# Tuning an antibody against the copper chaperone CopZ

The target is the copper chaperone CopZ from the Bacteroidota/Chlorobiota group: MLTIIKSEKRVQVWVFKTNIRFKKDLLLIAPLLNRTSAILNWNVDRGDVDKVLRIESLHLQAQQIIDLVQQAGYHCEELPD

The starting antibody Fv, with its heavy chain (HC) and light chain (LC) each numbered sequentially, is: VH: DVKLVESGGGLVKPGGSLKLSCAASGFTFSDYWMSWVRQTPEKRLEWVAIIRSDGSQKYYSDSVKGRFTISRDNAKNTLYLQMSSLKSEDTAMYYCTRREYASYDPGYKSYWGQGTSVTVSS VL: DIQMTQSPASLSASVGETVTITCRASGNVLIELAWYQQKQGKSPQLLVYNAYNLADGVPSRFSGSGSGTQYSLKINSLQPEDFGSYYCQHKLFYPWTFGGGTKLEIK

The predicted pose of the binder on its target:
Amino acid sequence: MLTIIKSEKRVQVWVFKTNIRFKKDLLLIAPLLNRTSAILNWNVDRGDVDKVLRIESLHLQAQQIIDLVQQAGYHCEELPD
Amino acid sequence: DVKLVESGGGLVKPGGSLKLSCAASGFTFSDYWMSWVRQTPEKRLEWVAIIRSDGSQKYYSDSVKGRFTISRDNAKNTLYLQMSSLKSEDTAMYYCTRREYASYDPGYKSYWGQGTSVTVSS
Amino acid sequence: DIQMTQSPASLSASVGETVTITCRASGNVLIELAWYQQKQGKSPQLLVYNAYNLADGVPSRFSGSGSGTQYSLKINSLQPEDFGSYYCQHKLFYPWTFGGGTKLEIK
């Protein structure tokens, strides 16, 4: 887990391996992540072999984010280190 | 001490406009997301809108989207709600609130103003 | 949008009794749920955040519980100052919706 301390009270950065691969996948996941109030920013590096999802969170922990992504039908596992 | 003071409420006819203000003191205003919550005469609480600490993101309830605009002036420590196309359903006490984080630190509590009353009536 | 169904709408109880107020969410809110108390003529005040954690200055006779879609606020050994209205609110997704409230009155 990467932790970034900002003026907005300890914004945390989480990174995950996913199968969010195609533009259609982004269209399905983006509404969910955008309406999640504790997620301040997110992106997916679909060029990466792991399709890395990066989340900037106020307080959500990795398992909560994993649960959200899996509810949308996508694989999500925390990348270590 | 954190203090939030709303103003700008009043009586307005349907279709009219009002701009609410919330003066903030006792904390670094530019560090916090700020929100408006309203309470109807029937005592229902309704979240209205929220704005990011730097003003870059805004979110609205479906009932006010397209009619209300939340904004802030961090140099003046003031939150605003521009209300347009007002309906009788917008009649409520409007509260300014500071977004509370799920803090890892002790001392977590909420901060609400005393409210400003808006009545939309013919 | 997630809707919050709060019950009961009103409740009469005596000092010293224990009461429980419940909220059901129309979708999983992942413990992103708060409870508020509102006394007559005052703005709401936070009691519980993240389903379980007491806000600063809240007596230990208050407790929150639940997960997923079902959450409860329990007040042990009611005191005279506990009478008023109680609201739940989820904060997982925008919009942040409230339950309909529970008015707790002295019997």

Every structure and outcome here is a model's prediction, plausible but untested by experiment.

## Design 1

Combining HC D31S, W33E and S53K with LC E32Q gives a poorer predicted binder than the starting reference. LC E32, in CDR-L1, hydrogen bonds to target H59 and Q64, and the neutral glutamine keeps neither bond. HC W33 rests against target L40, a hydrophobic side chain that glutamate hardly reaches. Target E8 also loses its hydrogen bond from HC S53 and its salt bridge with HC R52. Any of these losses could matter.

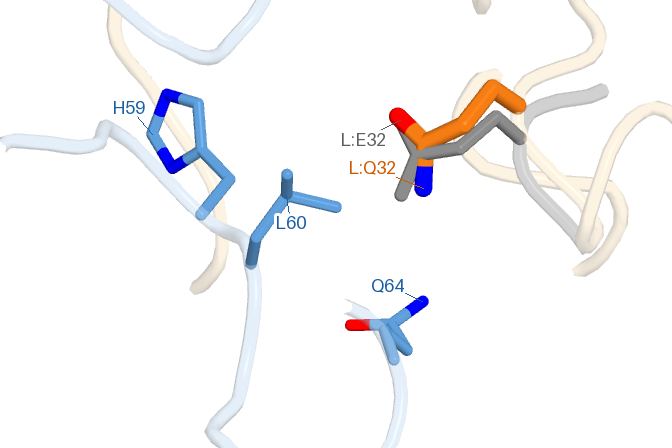
LC E32Q beside target H59, L60 and Q64, with the old side chain gray, the new one orange and target residues blue. Each close-up shows one of several predicted models, with close polar atoms joined by dashes; the discussion ignores those that don't recur across predictions.

## Design 2

HC W33F, Y101F and A102G make a better predicted binder and become the reference. The smaller ring of HC F33 still covers target L40. In CDR-H3, HC F101 stays on target L58 and trades E8 for S7, while HC G102 gives up the alanine's contact with target H59. Phenylalanine plausibly suits both leucines, though no mutation is tested alone. The gain comes despite HC R52 and S53 losing their bonds to target E8, so those appear dispensable.

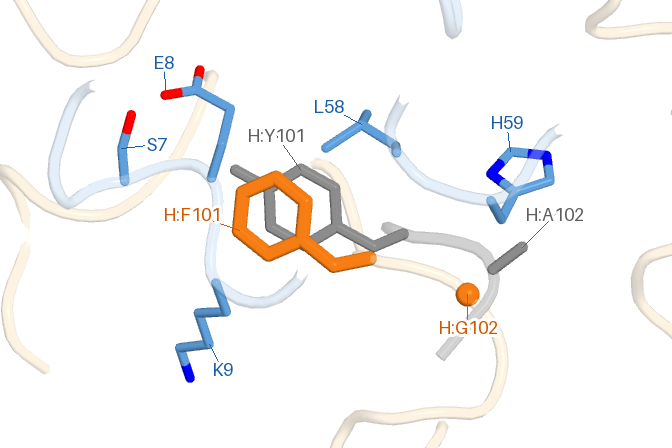
HC Y101F and A102G near target S7, E8, L58 and H59.

## Design 3

With HC S53T and LC F93Y, the antibody is a poorer predicted binder. The tyrosine in CDR-L3 meets the same target residues as the phenylalanine: L32, R35, T36 and L68. Its hydroxyl may be unwelcome beside the leucines. HC T53 loses only faint contacts, and LC E32 slips off target L60.

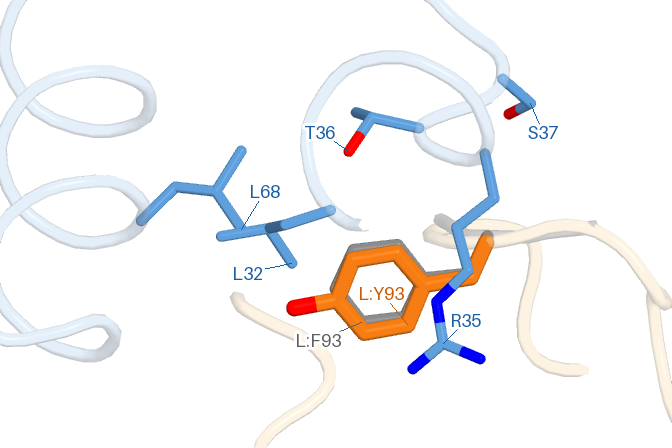
LC F93Y among target L32, R35, T36 and L68.

## Design 4

HC F101Q with LC L92V and Y94V yields a far poorer predicted binder, with no reliable placement on the target. In the reference, the backbones of LC L92 and Y94 hydrogen bond to target S37 and R35. Branched valines might distort that arrangement, while glutamine removes the HC ring lying on target L58.

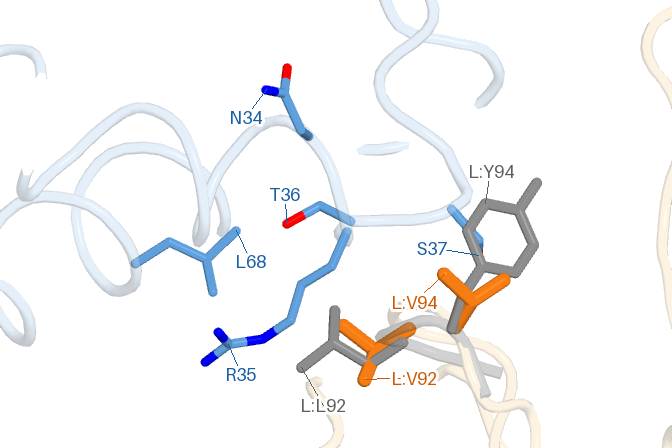
LC L92V and Y94V, laid onto the reference complex, near target R35, T36 and S37.

## Design 5

The pair HC R52W and LC F93D is a much poorer predicted binder, and its position is uncertain. In the reference, HC R52 in CDR-H2 hydrogen bonds to the backbone of target L40, which a bulky tryptophan may be unable to do. Aspartate would put a charge where LC F93 meets target L32 and L68, probably a costly exchange even with R35 nearby.

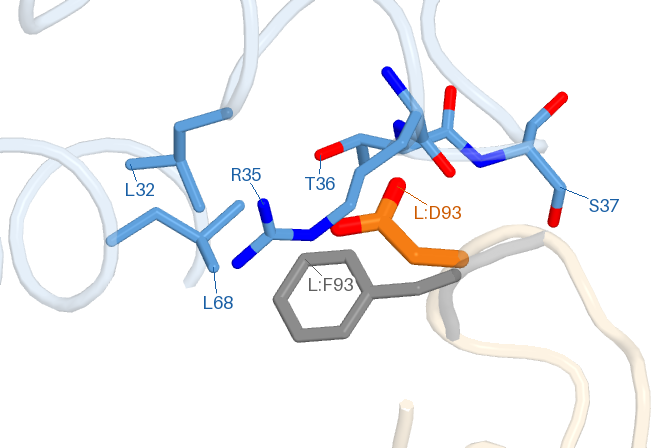
LC F93D, overlaid on the reference complex, with target L32, R35, T36 and L68.

## Design 6

HC F101W and LC Y94R produce a far poorer predicted binder that finds no dependable binding mode. Tryptophan may crowd the space HC F101 occupies by target S7 and L58. Arginine replaces a ring lying along target R35 and could repel that residue's positive charge.

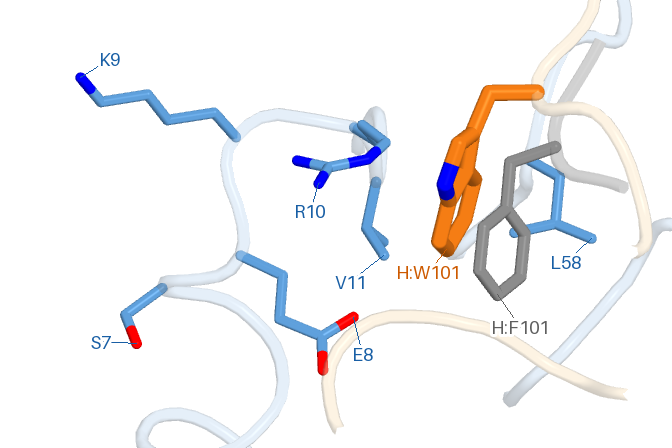
HC F101W near target S7, E8 and L58.

## Design 7

HC F33W, F101Y and G102A undo design 2, and with HC S53K added the result is a much poorer predicted binder. The restored residues touch target L40, L58 and H59, but the antibody shifts and LC E32 loses its hydrogen bond to target Q64. As in design 1, HC K53 finds no lasting partner. The reversions and the lysine may share responsibility.

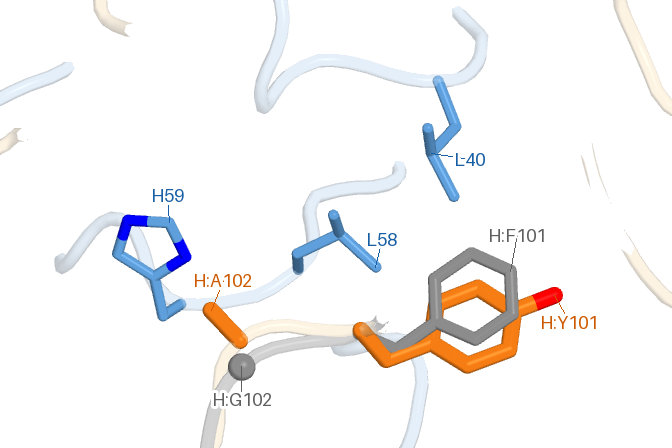
HC F101Y and G102A near target L40, L58 and H59, with the reference antibody laid onto the new placement.

## Design 8

Introducing HC D31L, R52V and F101M with LC F93L leaves a far poorer predicted binder. Valine lacks the reach and polar tip with which HC R52 holds target L40. HC L31 only grazes the target, HC M101 keeps target L58 but not S7, and LC L93 lets go of target L68. The antibody moves, and LC E32 and L92 lose hydrogen bonds to target Q64 and S37. Target R35 gains a salt bridge with LC D1 and a hydrogen bond from the LC Y94 backbone, apparently too little to compensate.

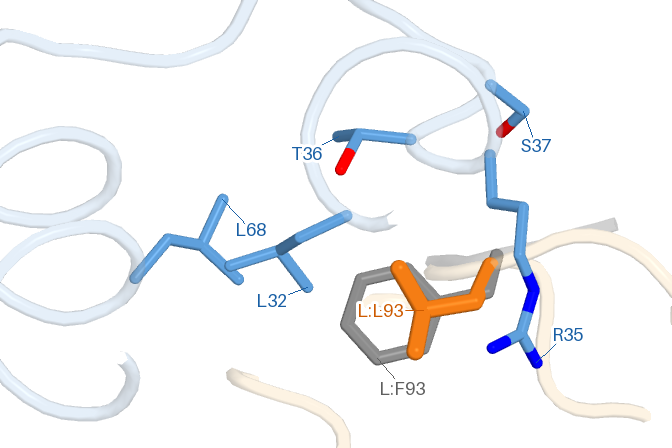
LC F93L beside target L32, R35, T36 and L68.

## Design 9

A poorer predicted binder results from HC D54Y and LC Y94L. The leucine keeps the backbone bond to target R35 but no longer lies against that residue, suggesting that the tyrosine's flat ring is useful there. HC Y54 just brushes target K6, and a new salt bridge between HC D31 and target K9 does not rescue the design.

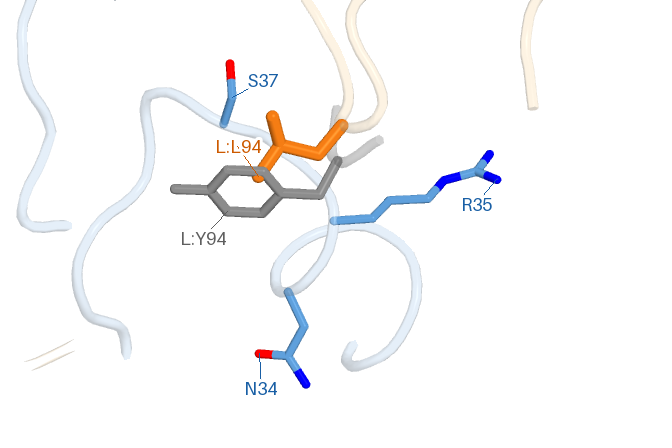
LC Y94L next to target N34, R35 and S37.

## Design 10

LC L30G and E32D shorten side chains in CDR-L1 and give a poorer predicted binder. LC L30 covers target L68 and bonds to Q64 through its backbone; glycine does neither. Aspartate keeps the charge of LC E32 and its bond to target H59, but loses L60 and Q64, probably for lack of reach. The antibody shifts, picking up contacts elsewhere while LC F93 leaves target L32.

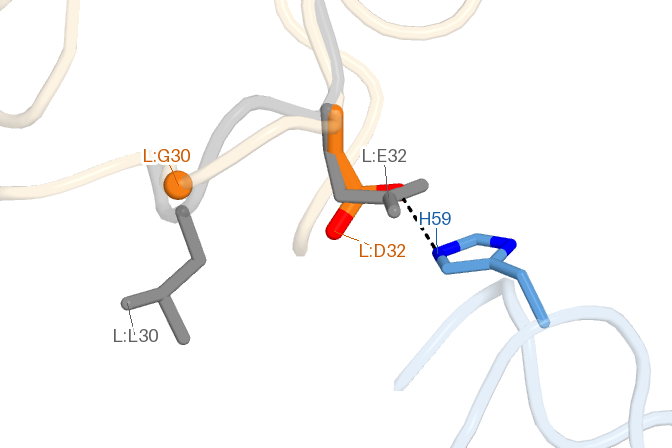
LC E32D and L30G with target H59, the reference antibody overlaid on the new placement.

## Design 11

HC F101Y plus LC L92N is a far poorer predicted binder, with no trustworthy docking position. Tyrosine at HC 101 docks in the starting design, which casts suspicion on the asparagine or the combination. LC L92 binds target S37 through its backbone, so its side chain may matter by shaping the loop.

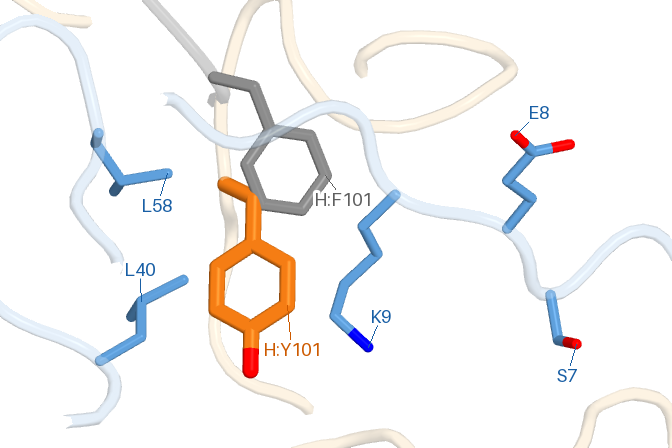
HC F101Y near target S7, E8 and L58.

## Design 12

HC K58Q and LC F93L give a better predicted binder, which takes over as the reference. LC L93 keeps target L32, R35 and T36 while releasing L68. As in design 8, target R35 gains a salt bridge with LC D1 and a hydrogen bond from the LC Y94 backbone. The smaller leucine may let the light chain settle closer, and design 8's trouble probably involves its HC mutations. HC 58 has no steady contact before or after, but an indirect contribution remains possible.

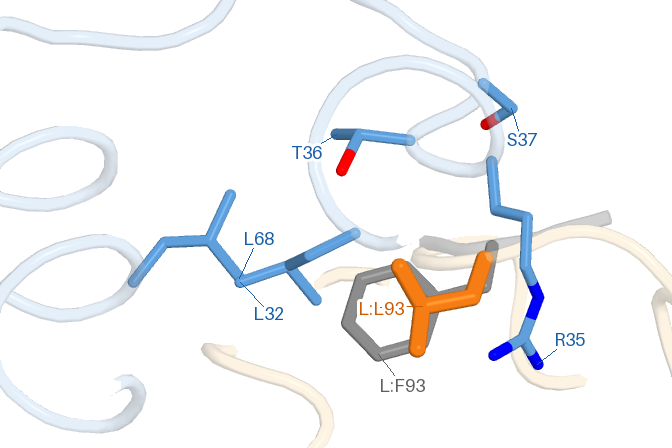
LC F93L against target L32, R35, T36 and L68.

## Design 13

HC D105N and Y108L, together with LC W96Y, make a poorer predicted binder. Tyrosine reproduces the tryptophan's hydrogen bond and packing with target S37. The HC mutations cost only a faint touch on target R10, and LC L30 even adds packing on target Q64 and D67. The contacts do not explain this result.

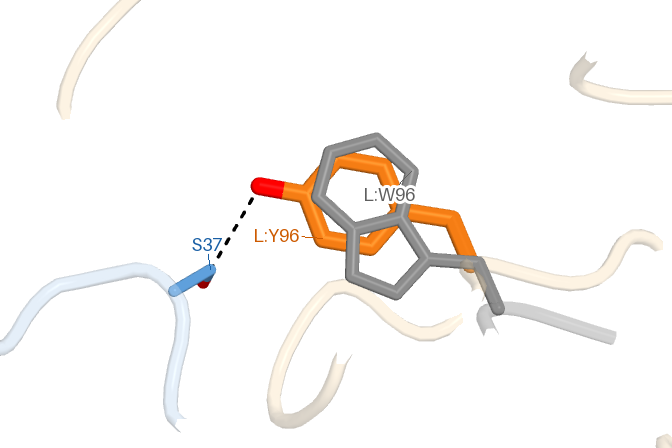
LC W96Y beside target S37.

## Design 14

With HC S103Y and Y104K and LC N28Q, the design is again a poorer predicted binder. Yet the interface grows: HC Y103 reaches target V11, L40 and L58 where serine only skims R10, and LC Q28 settles against target Q71. HC K104 merely grazes target S7 and E8. Strain in CDR-H3 is one possibility, but the contacts reveal no clear cause.

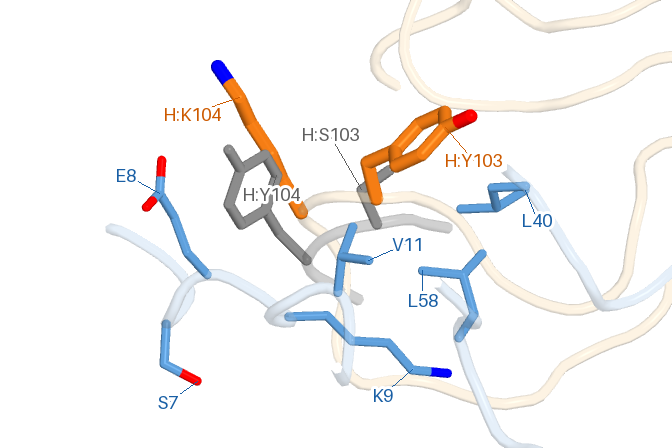
HC S103Y and Y104K near target S7, E8, V11, L40 and L58.

## Design 15

HC S53Q, P106K and G107D with LC I31G make a better predicted binder and are kept. None of the new residues touches the target steadily, and the light contacts of HC P106 with target R10 and LC I31 with target Q64 disappear. LC L30 gains target D67, but it also does so in designs 13 and 14. Replacing proline and glycine could reshape CDR-H3, so the benefit may be indirect.

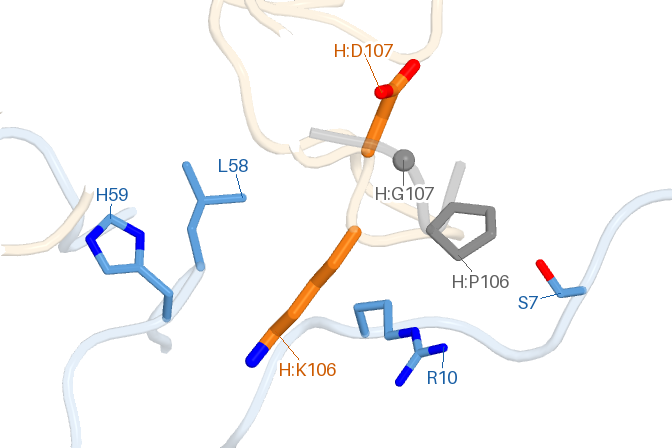
HC P106K and G107D near target S7, R10, L58 and H59.

## What CopZ wants from a binder

Design 15 is the best overall, a far better predicted binder than the start, with a confidently modelled interface. It carries HC W33F, S53Q, K58Q, Y101F, A102G, P106K and G107D, plus LC I31G and F93L.

Its sequence is: VH: DVKLVESGGGLVKPGGSLKLSCAASGFTFSDYFMSWVRQTPEKRLEWVAIIRQDGSQQYYSDSVKGRFTISRDNAKNTLYLQMSSLKSEDTAMYYCTRREFGSYDKDYKSYWGQGTSVTVSS VL: DIQMTQSPASLSASVGETVTITCRASGNVLGELAWYQQKQGKSPQLLVYNAYNLADGVPSRFSGSGSGTQYSLKINSLQPEDFGSYYCQHKLLYPWTFGGGTKLEIK

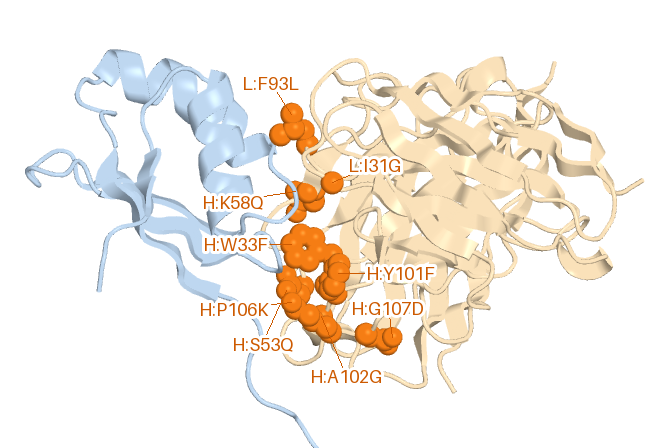
The final complex, with the target pale blue, the antibody pale orange and side chains that differ from the start as orange spheres.

The predictions favor a firm hold on target R35 through S37. The backbones of LC K91, L92 and Y94 bond to this stretch, supported by LC W96 and HC R99. The preferred side chains are leucine at LC 92 and 93 and a tyrosine ring at LC 94, lying along target R35.

Nearby, they favor hydrophobic LC L30 against target D67 and L68, and a full-length glutamate at LC 32 to bridge target H59 and Q64. Target L40 suits phenylalanine at HC 33 and arginine at HC 52, which reaches its backbone. In the final CDR-H3, HC F101 rests on target H59, R99 on L58 and Y104 on K9, while the S103 backbone bonds to target R10.

Since mutations are tested in groups, the cautions are tentative. The predictions disfavor polar groups at LC 93, replacing LC L92, Y94 or HC R52, shortening or neutralizing LC E32, and lysine at HC 53. Extra contacts alone do not ensure a better predicted binder, especially when they come at the expense of these anchors.